# Shaping a Minibinder for a Holdemanella Phage Protein

A helical methionine, touched by both a leucine and a phenylalanine of the starting binder, marks the site on our target, the HK97-gp10 family putative phage morphogenesis protein from Holdemanella.

Target: MRVQIEGLAEMKKALTKKKVAVEKVASAVAKAGEKAEQTAKNLVPKDSGDLRDSIQHRFASGGKTIFIEALAKNKKGVEYAQYVEFGTKKHGDAQPFMRPAQSLGKKVLIEECKKLVETK

Starting minibinder, 69 residues: SRRERILRDLDAFLSAMFPPPRPADGRLRFRGMSVDDAQRVVAFFATLEELIEAGELSLDEVRERLRRQ

Predicted structure:
């Protein structure tokens, strides 16, 4: 589900005044995704190399959207990254790696987009 | 007022842009960063610059809202 921002009319006016090239915006998204992927790999618990190796970024929705995914499966064929991320009362405390990676990717995206506005 | 609406939109925009990750079809992933979302971020910052130059917002108000993120 994509974020819908209120105040769309104000954003359309600003976008019209600032003719920022789509490829520069796409580059900002790619940088954010690459940083998020690297951060998730750095933070994931190291005692399971399979989980770390399964972390990837992927473009979808016609190349317009980047996702960060952790795809390792247990012996039952079930993806288990969510159990590591959020923890369970039965199997252990949360060891977040994807949420901190998203937070850093967000900061990178915001900073890169801010630079695009500042460039004349 | 126009100022209050824009400050509310700033808060909503920053809070909603990166929701917490949710499982999808048994897969841990989070809402993607998209070119469309990035264009909205660019437009949002351009709007803020316009309003600051026009005296409609203060730089301190913008800095305070961004610091909460």
């Amino acid at each position: 589900m994509r974020v819908q921002i209120e105040g769309l009319a104000e954003m359309k006016k600003a976008l019209t005044k600032k003719k920022v090239a789509v490829e520069k915006v796409a580059s900002a998204v790619a940088k954010a995704g690459e940083k998020a992927e690297q951060t998730a790999k750095n933070l994931v618990p190291k005692d399971s190399g399979d989980l770390r190796d399964s972390i990837q970024h992927r473009f979808a929705s016609g190349g317009k959207t980047i996702f960060i995914e952790a795809l390792a499966k247990n012996k039952k064929g079930v993806e288990y990254a969510q159990y590591v991320e959020f923890g369970t009362k039965k199997h252990g405390d949360a060891q977040p790696f994807m949420r901190p990676a998203q937070s850093l990717g967000k900061k990178v995206l915001i900073e890169e987009c801010k630079k695009l506005v500042e460039t004349k | 007022s126009r100022r209050e609406r824009i400050l509310r939109d700033l808060d909503a925009f920053l809070s909603a842009m990166f929701p917490p990750p949710r499982p999808a079809d048994g897969r841990l992933r989070f809402r993607g960063m998209s070119v469309d979302d990035a264009q909205r971020v660019v437009a949002f910052f351009a709007t803020l610059e316009e309003l600051i130059e026009a005296g409609e917002l203060s730089l301190d108000e913008v800095r305070e809202r961004l610091r909460r993120q």

That methionine is target M98, and its binder partners are L28 and F30. Every structure and outcome here reflects a computed picture of the interface rather than a laboratory measurement. Each round is compared with the best design so far, called the reference, and replacements carry forward only when they improve on it.

## Round 1: P23I, R31E, T47A

Together, P23I, R31E and T47A are predicted to be strongly beneficial, and all three enter the reference. In the binder's first strand, I23 keeps proline's contact with target Q82 and adds target F86, a suitable partner for a branched hydrocarbon. Binder L28 also gains F86. Positions 31 and 47 only graze the target before and after, so I23 is a plausible contributor, though its effect is not isolated.

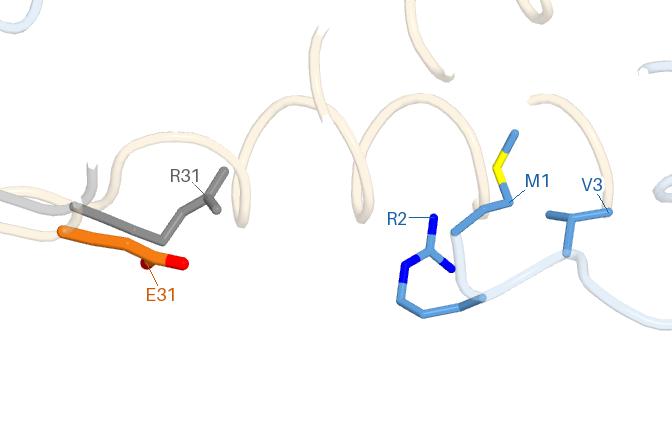
R31E near target M1, R2 and V3, with the old side chain gray, the new one orange and target residues blue. Dashes in these pictures mark polar contacts in a single prediction; the description keeps to bonds found in a majority of the models.

## Round 2: R27A

R27A, in the binder's second strand, is predicted to be deleterious. Arginine lies against target E79 and forms a salt bridge with it, whereas alanine touches target L71 instead. New backbone hydrogen bonds from binder L28 and F30 apparently fail to repay the lost charge pair.

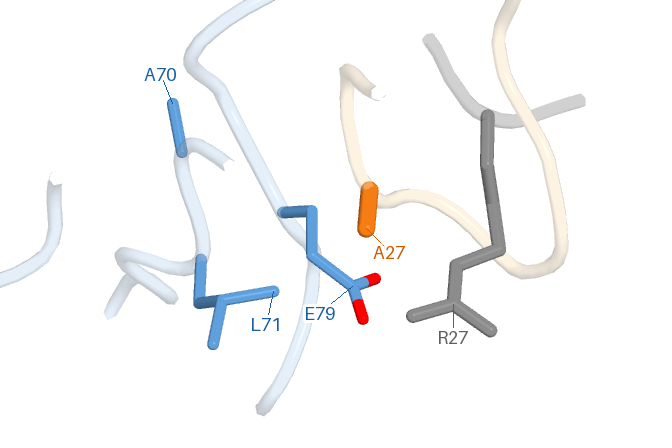
R27A with target A70, L71 and E79, the old binder superimposed on the new pose.

## Round 3: L28H

The replacement L28H is predicted to be strongly deleterious. In the reference, this second-strand leucine nestles among target A81, Q82, E85, F86 and M98. The variant cannot be placed reliably, but a polar ring is probably a poor substitute for hydrocarbon beside phenylalanine and methionine.

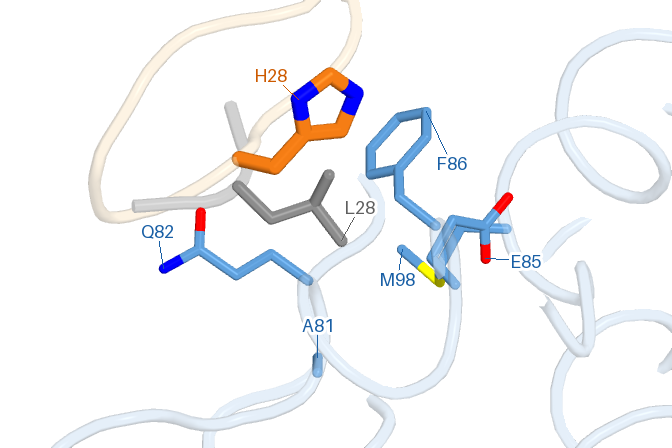
L28H among target A81, Q82, E85, F86 and M98.

## Round 4: F18W, L28I, V41A

Combining F18W, L28I and V41A is predicted to be strongly deleterious. Beforehand, binder F18 meets target Q102 and K106, L28 occupies its pocket, and V41 touches target C113. The replacements enlarge a ring, move a branch point and shorten a side chain. With no dependable model of the complex, their effects cannot be separated.

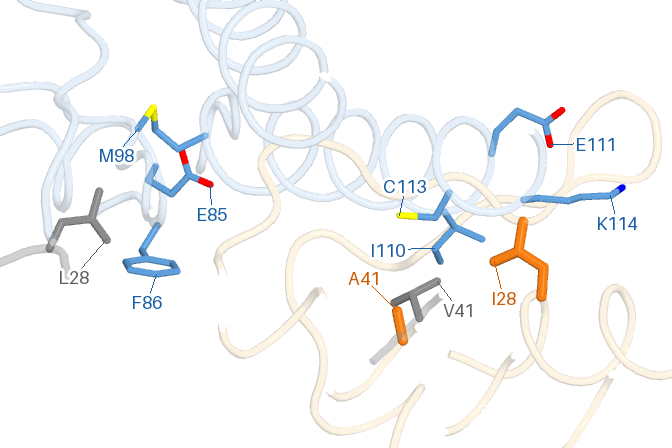
L28I and V41A laid onto the reference pose, near target F86, M98, I110 and C113.

## Round 5: R5A

R5A, in the binder's first helix, is predicted to be strongly deleterious. Arginine only brushes target E6, and alanine makes no consistent contact. Elsewhere, binder I23 loses target F86 and binder V42 loses target L15, while the second strand gains contacts. The binder may shift, but the local contacts do not explain so large a penalty.

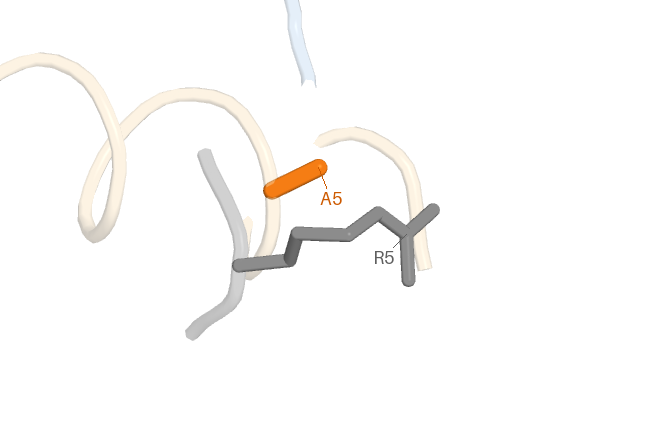
R5A, with the old binder superimposed on the new pose and no target residue close enough to draw.

## Round 6: V42A

V42A is predicted to be beneficial and joins the reference. From the binder's second helix, valine touches target L15, V20, C113 and V117, while alanine retains only L15. Meanwhile, binder F18 trades target Q102 for S103, K107 and I110. A smaller side chain may let the binder settle differently, so losing local contacts need not harm the whole interface.

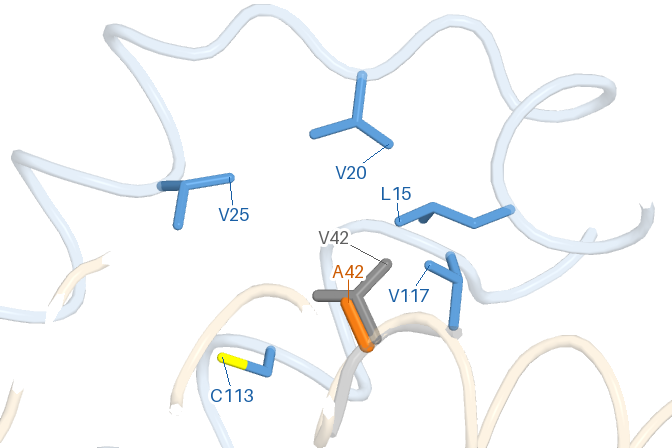
V42A beside target L15, V20, V25, C113 and V117.

## Round 7: M33V

The loop replacement M33V is predicted to be strongly deleterious. Methionine reaches target A32, I66, G105 and K106, and its backbone hydrogen-bonds to that of I66. Valine touches target V29 and L109 instead and loses the bond. A short, branched side chain probably cannot reach the same recess while keeping the backbones paired.

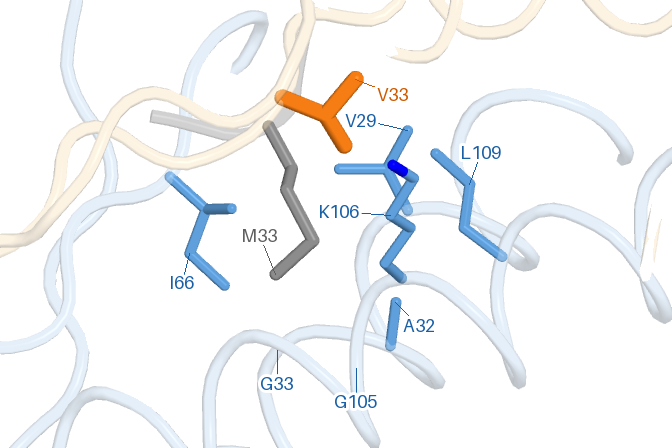
M33V among target V29, A32, I66, G105, K106 and L109.

## Round 8: A42S, F44Y, A47G

As a group, A42S, F44Y and A47G are predicted to be strongly deleterious. In the reference, these second-helix positions touch target L15, I5 and M11, respectively, but the variant's placement is uncertain. Added hydroxyls may suit this oily surface poorly, and glycine may loosen the helix.

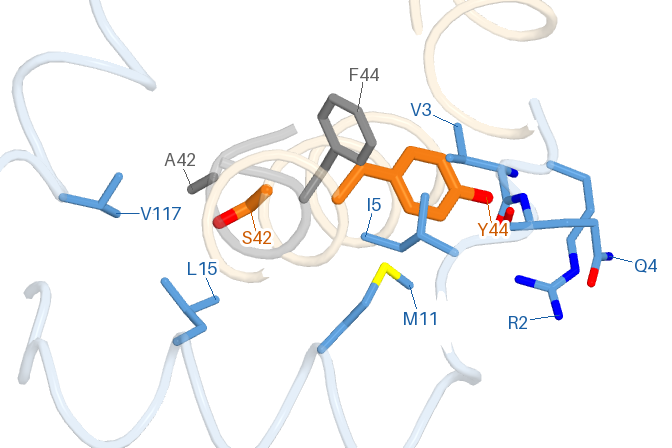
A42S and F44Y laid onto the reference pose, near target I5, M11, L15 and V117.

## Round 9: G26Q, R40E, F44W

The set G26Q, R40E and F44W is predicted to be strongly deleterious. Before the change, binder G26 makes a backbone hydrogen bond to target Q82, R40 grazes target M1, and F44 rests on target I5. No trustworthy arrangement emerges afterward. Lost loop flexibility, reversed charge or a bulkier ring could each contribute.

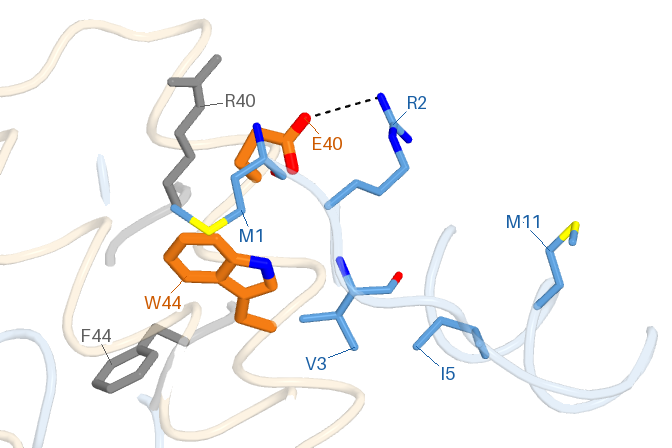
F44W and R40E near target M1, R2, V3, I5 and M11.

## Round 10: R5Y

R5Y is predicted to be deleterious. Tyrosine lies against target G7, replacing arginine's light touch on target E6, while binder F44 loses target I5 and binder P21 loses target F86. Since alanine also fares poorly here, a positive charge near E6 may matter more than the faint contact suggests.

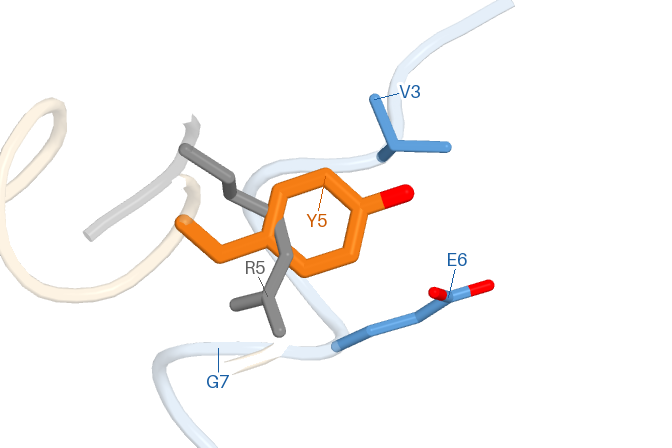
R5Y with target V3, E6 and G7, the old binder superimposed on the new pose.

## Round 11: L28N

The prediction for L28N is strongly deleterious. Asparagine brings an amide to leucine's place beside target F86 and M98, and the complex can no longer be modelled with confidence. The two side chains are broadly similar in shape, so this result, like that for histidine, suggests a need for nonpolar character.

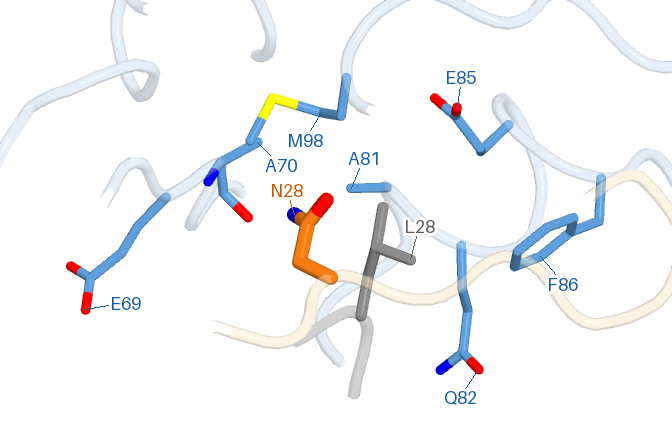
L28N laid onto the reference pose, among target A81, Q82, E85, F86 and M98.

## Round 12: E31R

E31R, which restores the starting residue, is predicted to be neutral, and the reference keeps glutamate. This loop position gives up a backbone hydrogen bond to target Q102 for glancing contacts with target F67, Q102 and K106. Tolerance of either charge suggests that R31E is not the main source of the gain in round 1.

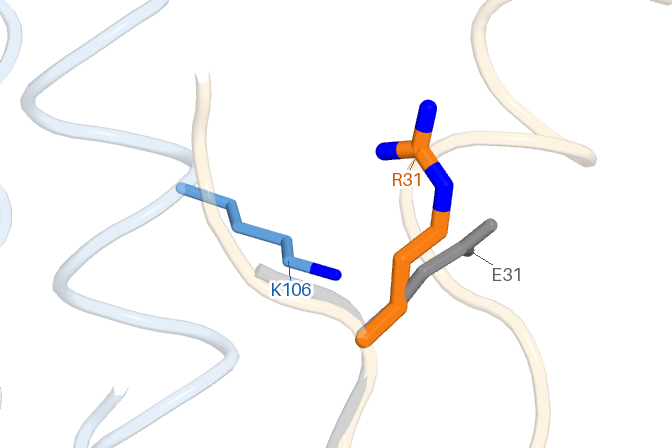
E31R beside target K106.

## Round 13: I6R, I23R, S34D

Introducing I6R, I23R and S34D is predicted to be strongly deleterious. In the reference, binder I6 has no persistent target partner, I23 meets target Q82 and F86, and S34 touches target T65. All three become charged, which may disrupt packing, but the variant has no reliable placement from which to assign a cause.

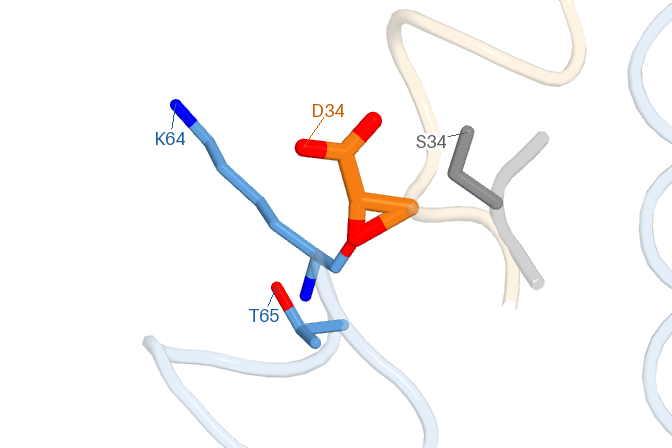
S34D beside target K64 and T65.

## Round 14: G32I

G32I is predicted to be strongly deleterious. The loop glycine skims target T65, I66 and F67, and with isoleucine the binding geometry is unresolved. Glycine takes little room and allows unusual backbone angles, either of which may help neighboring binder M33 pair with the target strand.

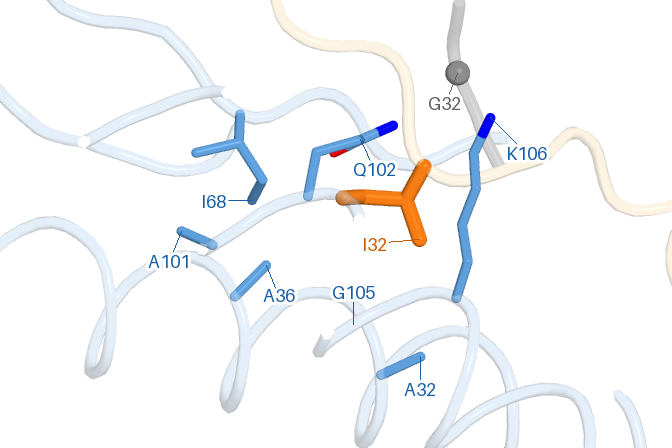
G32I laid onto the reference pose, near target A32, A36, I68, Q102 and G105.

## Round 15: F13V, M33E, E50W

Taken together, F13V, M33E and E50W are predicted to be strongly deleterious. Binder position 13 exchanges a faint touch on target V3 for packing against I5. E33 meets target L109 but loses methionine's contacts and backbone bond, while W50 forfeits the salt bridge to target K17. Either loss could matter.

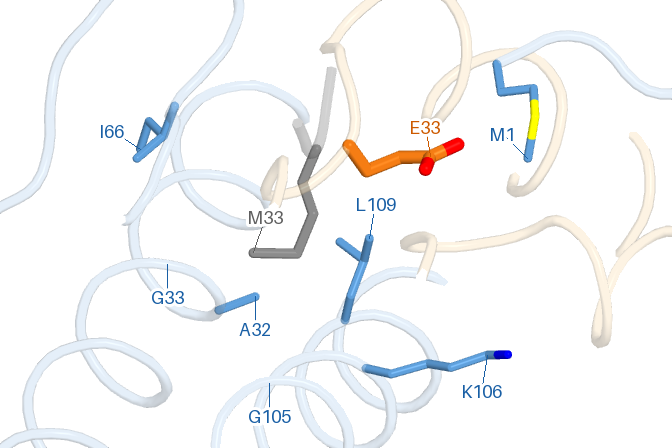
M33E among target A32, I66, G105, K106 and L109.

## Round 16: M33L, A42I, A47P

A variant carrying M33L, A42I and A47P is predicted to be strongly deleterious. The original residues contact target I66, L15 and M11, respectively, and their successors cannot be positioned with confidence. Possible causes include branching at 33, renewed bulk at 42 and a helix-disrupting proline at 47.

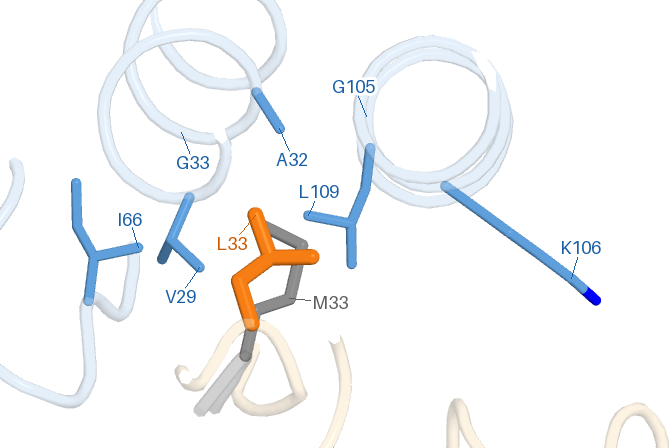
M33L among target V29, A32, I66, G105 and L109.

## Round 17: F13R, P20S, S34T

The combination of F13R, P20S and S34T is predicted to be strongly deleterious. Binder F13 and P20 only brush target V3 and R99, respectively, while S34 rests against target T65. The variant yields no convincing complex, and these modest contacts do not explain why.

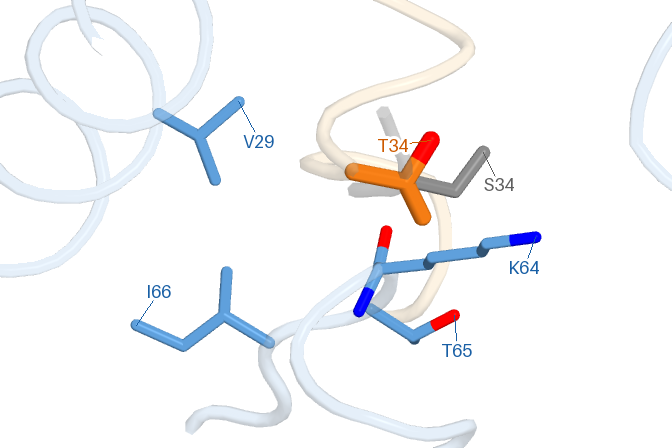
S34T near target V29, K64, T65 and I66.

## Round 18: R40I

R40I is predicted to be strongly beneficial and enters the reference. Arginine, on the binder's second helix, scarcely reaches target M1, whereas isoleucine sits against target L8. Matching hydrocarbon to hydrocarbon probably extends the helix's nonpolar interface. Other contacts shift too, with binder L14 taking over from M17 against target I110.

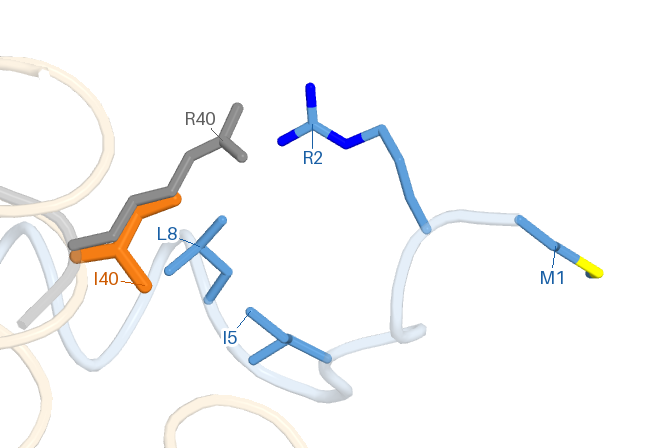
R40I near target M1, R2, I5 and L8.

## Round 19: P19W

The loop replacement P19W is predicted to be deleterious. Proline's backbone hydrogen-bonds to target R99, whereas tryptophan merely grazes target Q102. Backbone bonds from binder F18 to target R99 and binder M17 to target K106 also disappear, suggesting that proline's rigidity holds the loop in a useful shape.

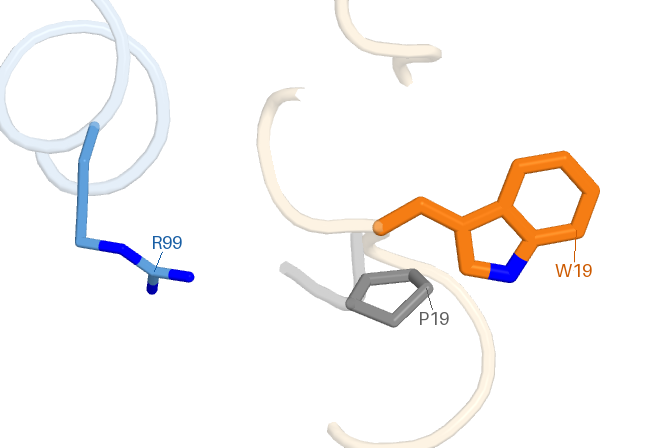
P19W beside target R99.

## What this target wants from a binder

The best design comes from round 18 and carries P23I, R31E, R40I, V42A and T47A. Together they are predicted to be strongly beneficial relative to the start, and the interface is modelled with confidence.

Final design: SRRERILRDLDAFLSAMFPPPRIADGRLRFEGMSVDDAQIVAAFFAALEELIEAGELSLDEVRERLRRQ

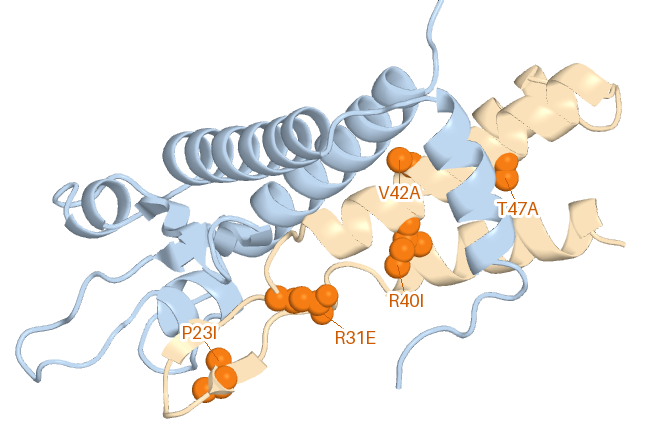
The final complex, with the target pale blue, the binder pale orange and side chains that differ from the start as orange spheres.

The predictions favor well-fitted nonpolar anchors: binder L28 against target F86 and M98, and flexible M33 beside target A32 and I66, with its backbone paired to I66. Along the binder's second helix, they favor isoleucine at 40, facing target L8, and a small alanine at 42, facing target L15. Binder I23, F44 and A47 belong to the favored interface, though none is tested alone.

Around these anchors, the predictions favor arginine at binder positions 5 and 27, near target E6 and E79, and the loop residues P19 and G32. Position 31 accepts either charge. They argue against polar residues at 28, a short branched side chain at 33, and added bulk at 19, 32 or 42.